# Editing a nanobody against a Bacteroides BACON domain

The nanobody covered a patch of strands and adjoining loops on a BACON domain-containing protein from Bacteroides. The strands presented a tryptophan, a tyrosine and an aspartate, while the loops offered further side chains and exposed backbone. All structures and binding effects described here were computed, and none was measured.

Target sequence: MTYLKYILLTLITCLALSSCSNEDESVNYKPEPSPFSVKVNENTTVGAAATQITATITAGTDGWWIDVPTGSWCGFNAAVTSYTIYGSGNKTITIYIAANKTGESRTQTVTFHPTFGLAPVTVTIIQGA

Starting nanobody: QVQLQESGGGLVQPGGSLRLSCTASESISSIELVGWYRQISGKERELVARIYIGDGRTDYSDSVKGRFTITRDNTKNTVYLQMNSLKRGDTAVYYCNALVFVGRLPATIWGQGTQVTVSS

Structure prediction before any mutation:
Amino acid sequence: MTYLKYILLTLITCLALSSCSNEDESVNYKPEPSPFSVKVNENTTVGAAATQITATITAGTDGWWIDVPTGSWCGFNAAVTSYTIYGSGNKTITIYIAANKTGESRTQTVTFHPTFGLAPVTVTIIQGA
Amino acid sequence: QVQLQESGGGLVQPGGSLRLSCTASESISSIELVGWYRQISGKERELVARIYIGDGRTDYSDSVKGRFTITRDNTKNTVYLQMNSLKRGDTAVYYCNALVFVGRLPATIWGQGTQVTVSS
């Protein structure tokens, strides 16, 4: 691990440089984000009927939020009228999928947004006709 | 803590326009998502439009697509809702909402609301 090297470099920099003003006392340490992952517990290709799938978020103690586009046929309540939810930590959430009455296969991306600037995780749902 | 202040509501005739403003008390670069919601009398609060602060992506409810535009001005910590071609059915209290992280944890913050009345 390079953490010890980072601490030593920071100490040497502060001693050798005249002043690391607003960062000298508090920026030598940054908390590490918890690992962030999402496991979908069912097949993400589903039939035309209304259904639901679940996803398990692993985030330690960290927060997250989840979205689909406004008016999507996927959502976070049974009526499929909730397009954003948020929470924290390890949780299993339900993605509700409205019946496909379009006659065509359709695709929706669900996006999981962690904190600390970590990359979002996307899940793609394909619903048959 | 971030606070939101709405303005720009008022009385307008059908076909008219209004621009709502939602000003954050801190930099909006720390906000994940800003949305405009409305509550039509006797109905549940519904999403109208939202903007993702990180990348500027927007989306809209079907009832307002083509008539309303959500934009942001990071230098003024403000999100705008331009409402054109207003209809009587747009009469509602409009609320600004922000999704933020407070440290590690997400939170949502609501403004106090601003009345929009499209007169008949």

Residues are numbered sequentially along each chain, not by an antibody scheme. At the start, binder Glu32, Leu33, Tyr52, Leu99 and Phe101 surrounded target Trp65. Binder Arg50 paired with target Asp67, and binder Arg104 with target Asp62. Each mutant was compared with the parent, meaning the best design up to that point.

## CDR3 at target Tyr86, and the CDR2 loop

The edit p.Thr108Glu replaced a CDR3 threonine that lay against target Tyr86 and hydrogen-bonded to it. Introduced into the starting design, it produced a gain in predicted binding and was carried forward. Glu108 kept both interactions. Its longer, charged side chain may have been a better acceptor for the tyrosine hydroxyl.

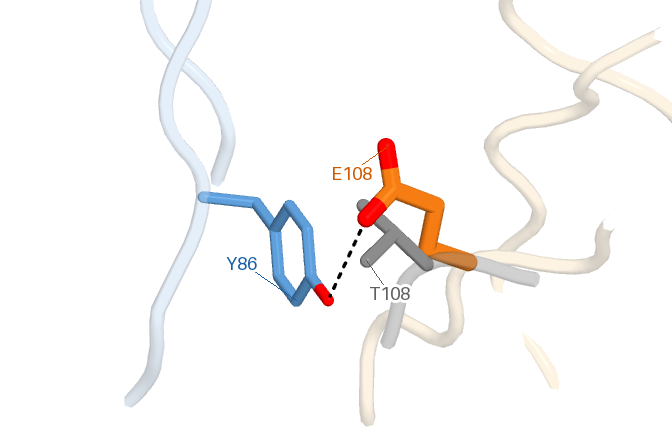
The edit p.Thr108Glu beside target Tyr86, with the old side chain gray, the new one orange and target residues blue. Dashes in these pictures mark polar contacts in a single prediction; the description keeps to bonds found in a majority of the models.

In CDR2, p.Gly54Lys altered a glycine that had no steady contact with the target. In this mutant, modelled binding was stronger than in the parent, and the edit was kept. The lysine found no steady partner either, so the contacts did not explain the gain.

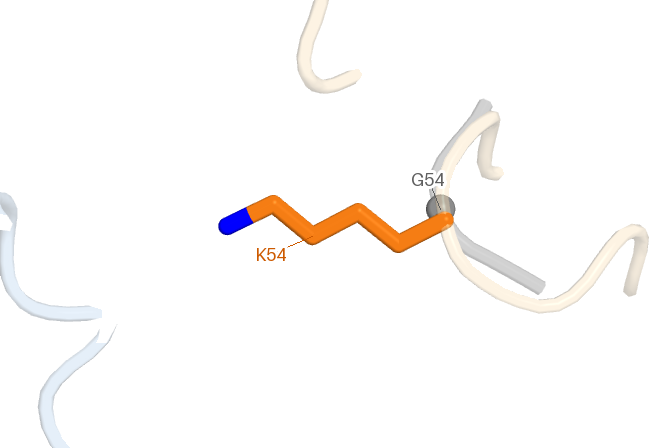
The edit p.Gly54Lys, with no target residue near enough to be drawn.

## Around target Trp65

The edit p.Glu32Phe changed a CDR1 glutamate that, in this parent, both rested on target Trp65 and hydrogen-bonded to it. Following the edit, the complex showed severely impaired predicted binding, and the parent was retained. The mutant could not be placed reliably on the target. Phenylalanine cannot make that hydrogen bond, which may have mattered in these surroundings.

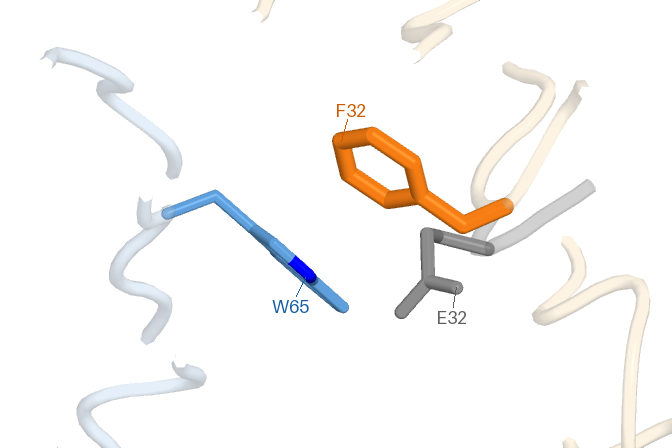
The edit p.Glu32Phe next to target Trp65.

With p.Glu32Asn, the same partner of target Trp65 became a shorter, neutral amide. The bottom line was much poorer predicted binding, so Glu32 stayed. Asn32 still touched the tryptophan but made no hydrogen bond to it, suggesting that polarity alone could not replace glutamate's reach or charge in this parent.

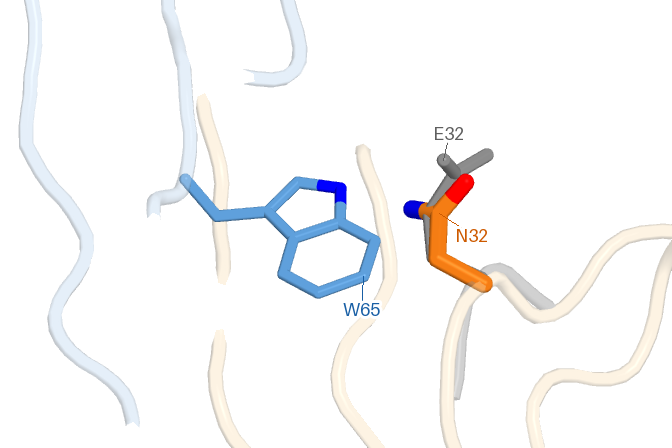
The edit p.Glu32Asn next to target Trp65.

The edit p.Leu99Phe enlarged a CDR3 leucine seated against target Trp65 and Tyr86. Applied to this binder, it was predicted to be highly detrimental and was dropped. Phe99 touched the same residues, so no lost partner accounted for the result. A rigid ring may have fitted this space less well than a branched aliphatic chain.

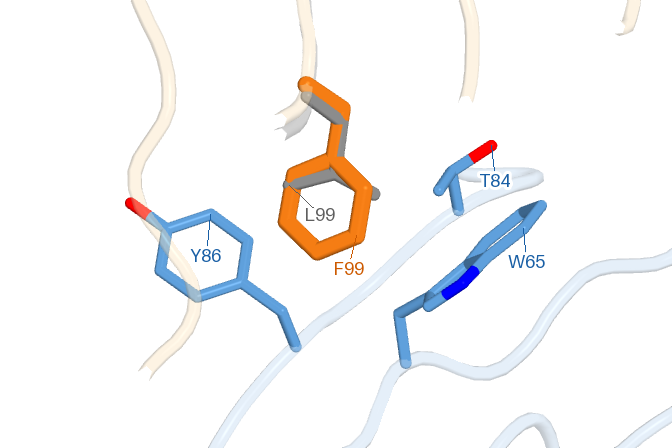
The edit p.Leu99Phe among target Trp65, Thr84 and Tyr86.

## The target stretch from Gly63 to Thr70

One mutant combined p.Asp59Glu/p.Phe101Tyr/p.Pro106Thr. In CDR2, Asp59 had touched target Pro69 and hydrogen-bonded to the side chain and backbone of target Thr70. In CDR3, Phe101 had covered target Gly63, Trp64, Trp65, Pro114 and Thr115, while Pro106 lay on target Gly63, Tyr86 and Gly87. The mutant's predicted engagement faded sharply, and none of the edits was kept. No dependable binding arrangement emerged, and this mutant alone could not show which edit was responsible.

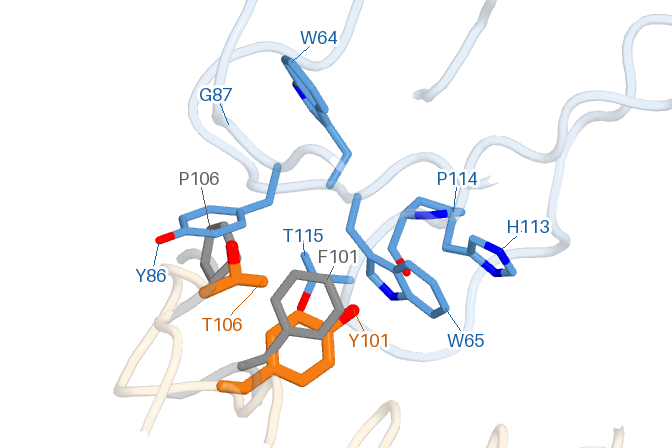
The edits p.Phe101Tyr/p.Pro106Thr overlaid on the parent's pose, near target Trp64, Trp65, Tyr86 and Thr115.

The edit p.Arg50Gly removed a CDR2 side chain that formed a salt bridge with target Asp67 and hydrogen bonds to target Thr70, Thr84 and the Val68 backbone. Introduced into the parent, it produced a large loss in computed binding and was discarded. The binder's position became uncertain. Arginine's guanidinium group can hold several acceptors at once, and glycine presumably left this polar site unserved.

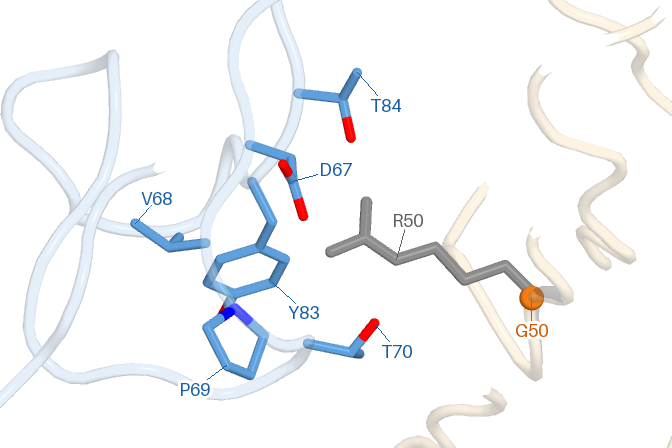
The edit p.Arg50Gly overlaid on the parent's pose, near target Asp67, Val68, Thr70 and Thr84.

In p.Tyr52Phe/p.Phe101Tyr/p.Leu105Pro, the CDR2 tyrosine had rested on target Trp65 and Asp67, hydrogen-bonding to the latter. Phe101 had spanned the target patch from Gly63 to Thr115, and CDR3 Leu105 had only grazed target Thr61, Gly63 and Ser88. Modelled binding was far weaker than in the parent, which stayed in place. No clear pose was found. A lost hydroxyl, an added hydroxyl or a proline constraining the loop could each have contributed.

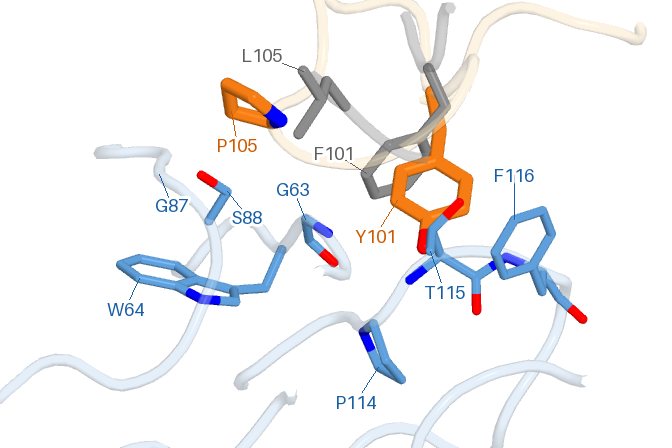
The edits p.Phe101Tyr/p.Leu105Pro overlaid on the parent's pose, near target Gly63, Trp64, Ser88 and Thr115.

On its own, p.Asp59Glu lengthened the binder's acidic contact with target Pro69 and Thr70 by a methylene group. Following this edit, the complex showed greatly impaired predicted binding, and Asp59 was retained. The mutant had no trustworthy pose, perhaps because the hydrogen bonds to target Thr70 required aspartate's shorter reach. This edit could have sufficed to spoil the earlier combination containing it, although that did not clear its companions.

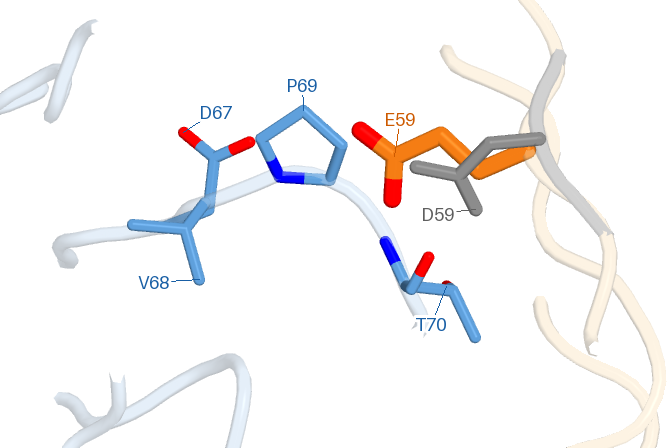
The edit p.Asp59Glu overlaid on the parent's pose, beside target Asp67, Val68, Pro69 and Thr70.

## Target Trp65 and the Thr115 loop

The mutant p.Glu32Phe/p.Tyr52Phe/p.Phe101Arg changed a neighbour of target Trp65 in each CDR. Binder Glu32 had hydrogen-bonded to that tryptophan and Tyr52 to target Asp67, while Phe101 had also touched target Gly63, Trp64, Pro114 and Thr115. The bottom line was improved predicted binding, and this mutant became the parent.

Phe32 now lay against target Trp65 and Thr115. Phe52 stayed on target Trp65 and Asp67 without the hydrogen bond, and Arg101 packed only against target Thr115. Elsewhere, binder Arg57 gained a salt bridge to target Asp67, and binder Arg104 gained hydrogen bonds to target Thr115 and the Pro31 backbone. Binder Leu33 lost its packing against target Trp65.

Since p.Glu32Phe alone had been strongly unfavourable, its effect evidently depended on its companions. Possibly the new ring used room vacated by Phe101 while Arg57 compensated for the missing hydroxyl, but no single edit could be credited.

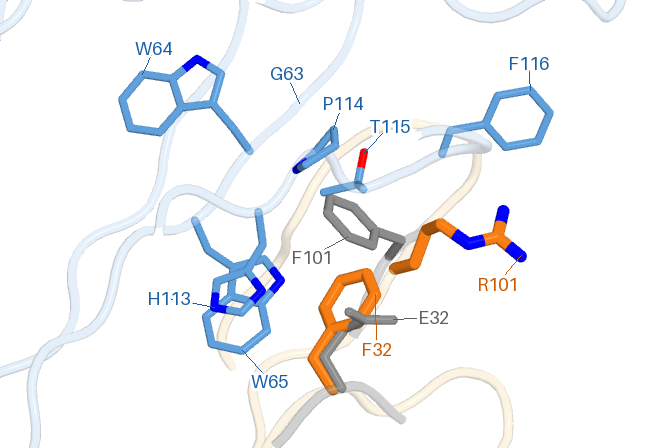
The edits p.Glu32Phe/p.Phe101Arg near target Gly63, Trp64, Trp65, Pro114 and Thr115.

The edit p.Phe32Leu put an aliphatic chain in place of the ring touching target Trp65 and Thr115. Applied to this binder, it was predicted to be roughly neutral, and Phe32 remained. Leu32 kept the tryptophan contact but not the threonine contact. In this setting, hydrophobic packing against target Trp65 seemed sufficient.

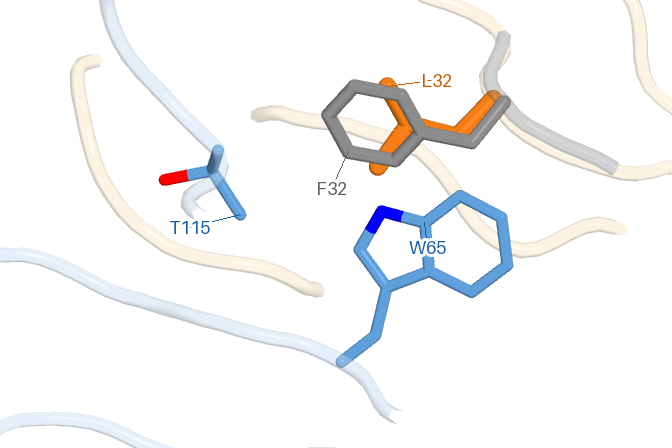
The edit p.Phe32Leu beside target Trp65 and Thr115.

The combination p.Phe32Met/p.Arg104Tyr/p.Glu108Ser changed that ring again, along with the CDR3 arginine and the glutamate bonded to target Tyr86. Arg104 had formed a salt bridge with target Asp62, leaned on target Phe116 and hydrogen-bonded to the target backbone at Lys30, Pro31 and Glu32. Its own backbone had bonded to target Gly63 and Thr115. Predicted engagement fell steeply, and the parent stood. The mutant had no well-defined placement. Losing the arginine's side-chain network was a plausible cause, though it was not isolated from the other edits.

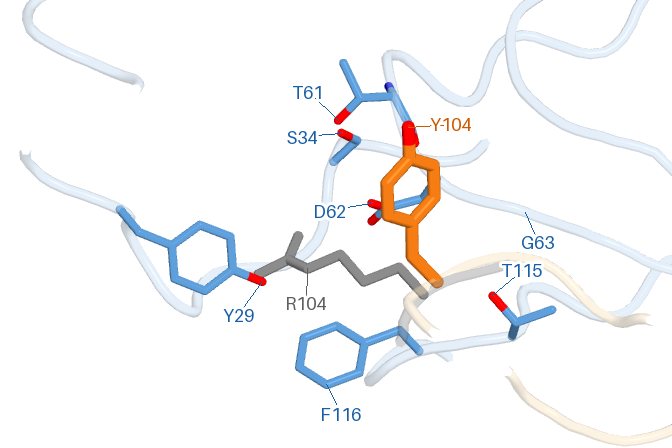
The edit p.Arg104Tyr overlaid on the parent's pose, near target Tyr29, Asp62, Gly63, Thr115 and Phe116.

## The target strands bearing Asp67, Thr84 and Tyr86

The edit p.Arg50Pro replaced the binder arginine linking target Asp67, Val68, Thr70 and Thr84. Introduced into the parent, it produced a heavy loss in predicted binding and was set aside. As with glycine, no reliable complex emerged. That both a flexible and a rigid replacement fared badly pointed to the missing guanidinium group, although either could also have disturbed the backbone.

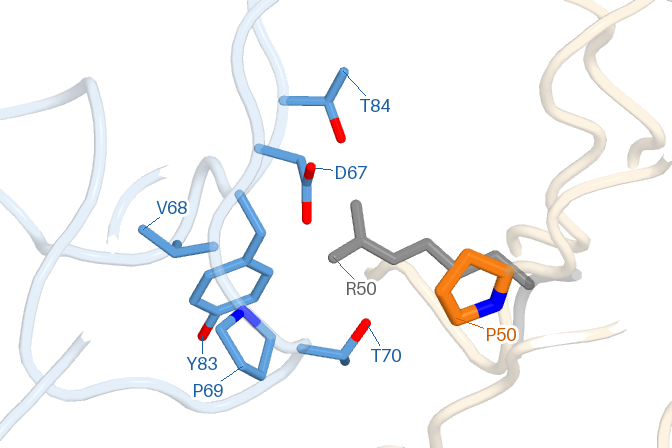
The edit p.Arg50Pro overlaid on the parent's pose, near target Asp67, Val68, Thr70 and Thr84.

In p.Leu33Lys/p.Leu105Arg/p.Glu108Asp, two leucines became positively charged and the acid bonded to target Tyr86 was shortened. CDR1 Leu33 had brushed target Trp65 and Thr84, and Leu105 had skimmed target Thr61, Asp62, Gly63, Ser88 and Thr115. Computed binding was much weaker than in the parent, and the edits were dropped. The pose was unresolved. A charge at the edge of the tryptophan patch or an acid too short for the tyrosine might have been costly, but the effects could not be separated.

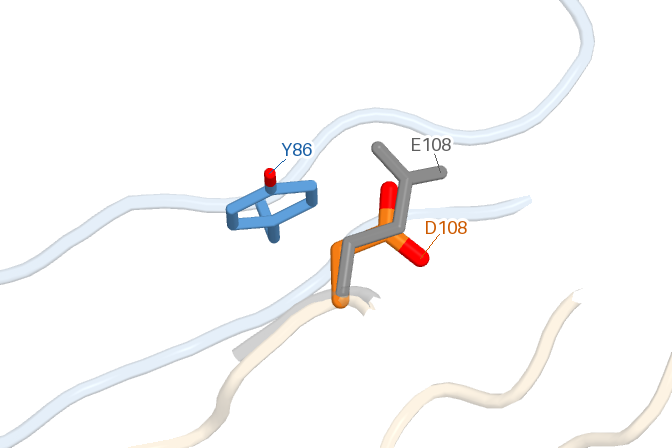
The edit p.Glu108Asp overlaid on the parent's pose, beside target Tyr86.

The edit p.Leu33Thr placed a smaller, partly polar residue where leucine had lightly touched target Trp65 and Thr84. The bottom line was that predicted binding was essentially unaffected, so Leu33 stayed. Thr33 packed against the tryptophan, a contact that apparently brought little net benefit.

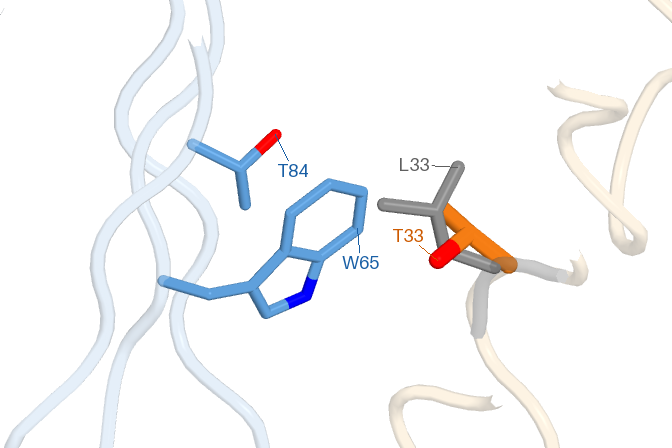
The edit p.Leu33Thr beside target Trp65 and Thr84.

With p.Leu99Pro, proline replaced the CDR3 leucine lying against target Trp65 and Tyr86. Applied to this binder, the edit was predicted to be very detrimental and was not kept. The mutant found no convincing position on the target. Proline reaches less far and restricts the backbone. Together with the phenylalanine result, this suggested that the site suited leucine's particular size and shape.

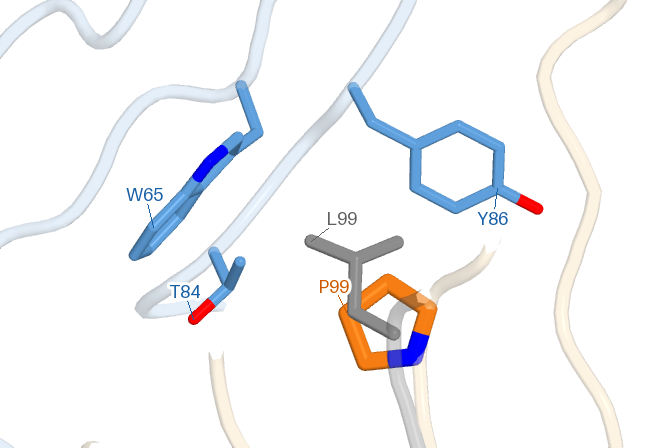
The edit p.Leu99Pro overlaid on the parent's pose, among target Trp65, Thr84 and Tyr86.

## The whole interface

The best design carried p.Glu32Phe/p.Tyr52Phe/p.Gly54Lys/p.Phe101Arg/p.Thr108Glu. Its predicted binding was far better than that of the starting nanobody, and its interface was modelled with confidence.

Final nanobody: QVQLQESGGGLVQPGGSLRLSCTASESISSIFLVGWYRQISGKERELVARIFIKDGRTDYSDSVKGRFTITRDNTKNTVYLQMNSLKRGDTAVYYCNALVRVGRLPAEIWGQGTQVTVSS

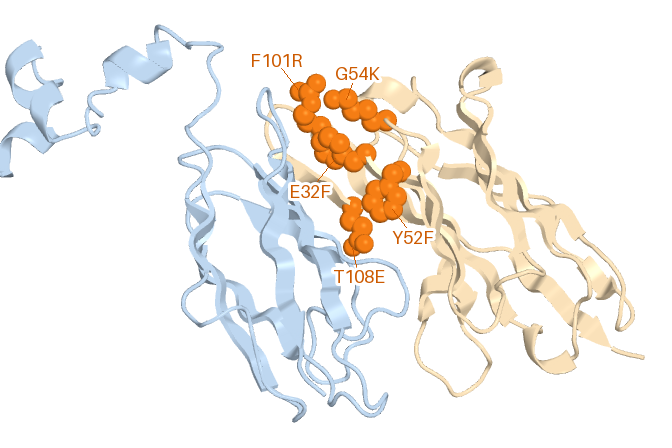
The final complex, with the target pale blue, the binder pale orange and side chains that differ from the start as orange spheres.

The predictions favoured a binder that covered target Trp65 and Tyr86 and secured the polar groups around them. In CDR2, this meant arginine at 50 for target Asp67 and its neighbours, and aspartate at 59 for target Thr70. In CDR3, it meant leucine at 99 against the aromatic rings and glutamate at 108 for the tyrosine. Binder Arg104 and Pro106 also carried extensive contacts, although neither was edited alone.

Binder Phe32, Phe52 and Arg101 were favoured as a set. In that setting, leucine served about equally well at 32, as did threonine at 33. Lysine was preferred to glycine at 54 without any steady contact. The predictions argued against glycine or proline at 50, a longer acid at 59, phenylalanine or proline at 99, and exchanging binder Glu32 for phenylalanine or asparagine while Tyr52 and Phe101 remained.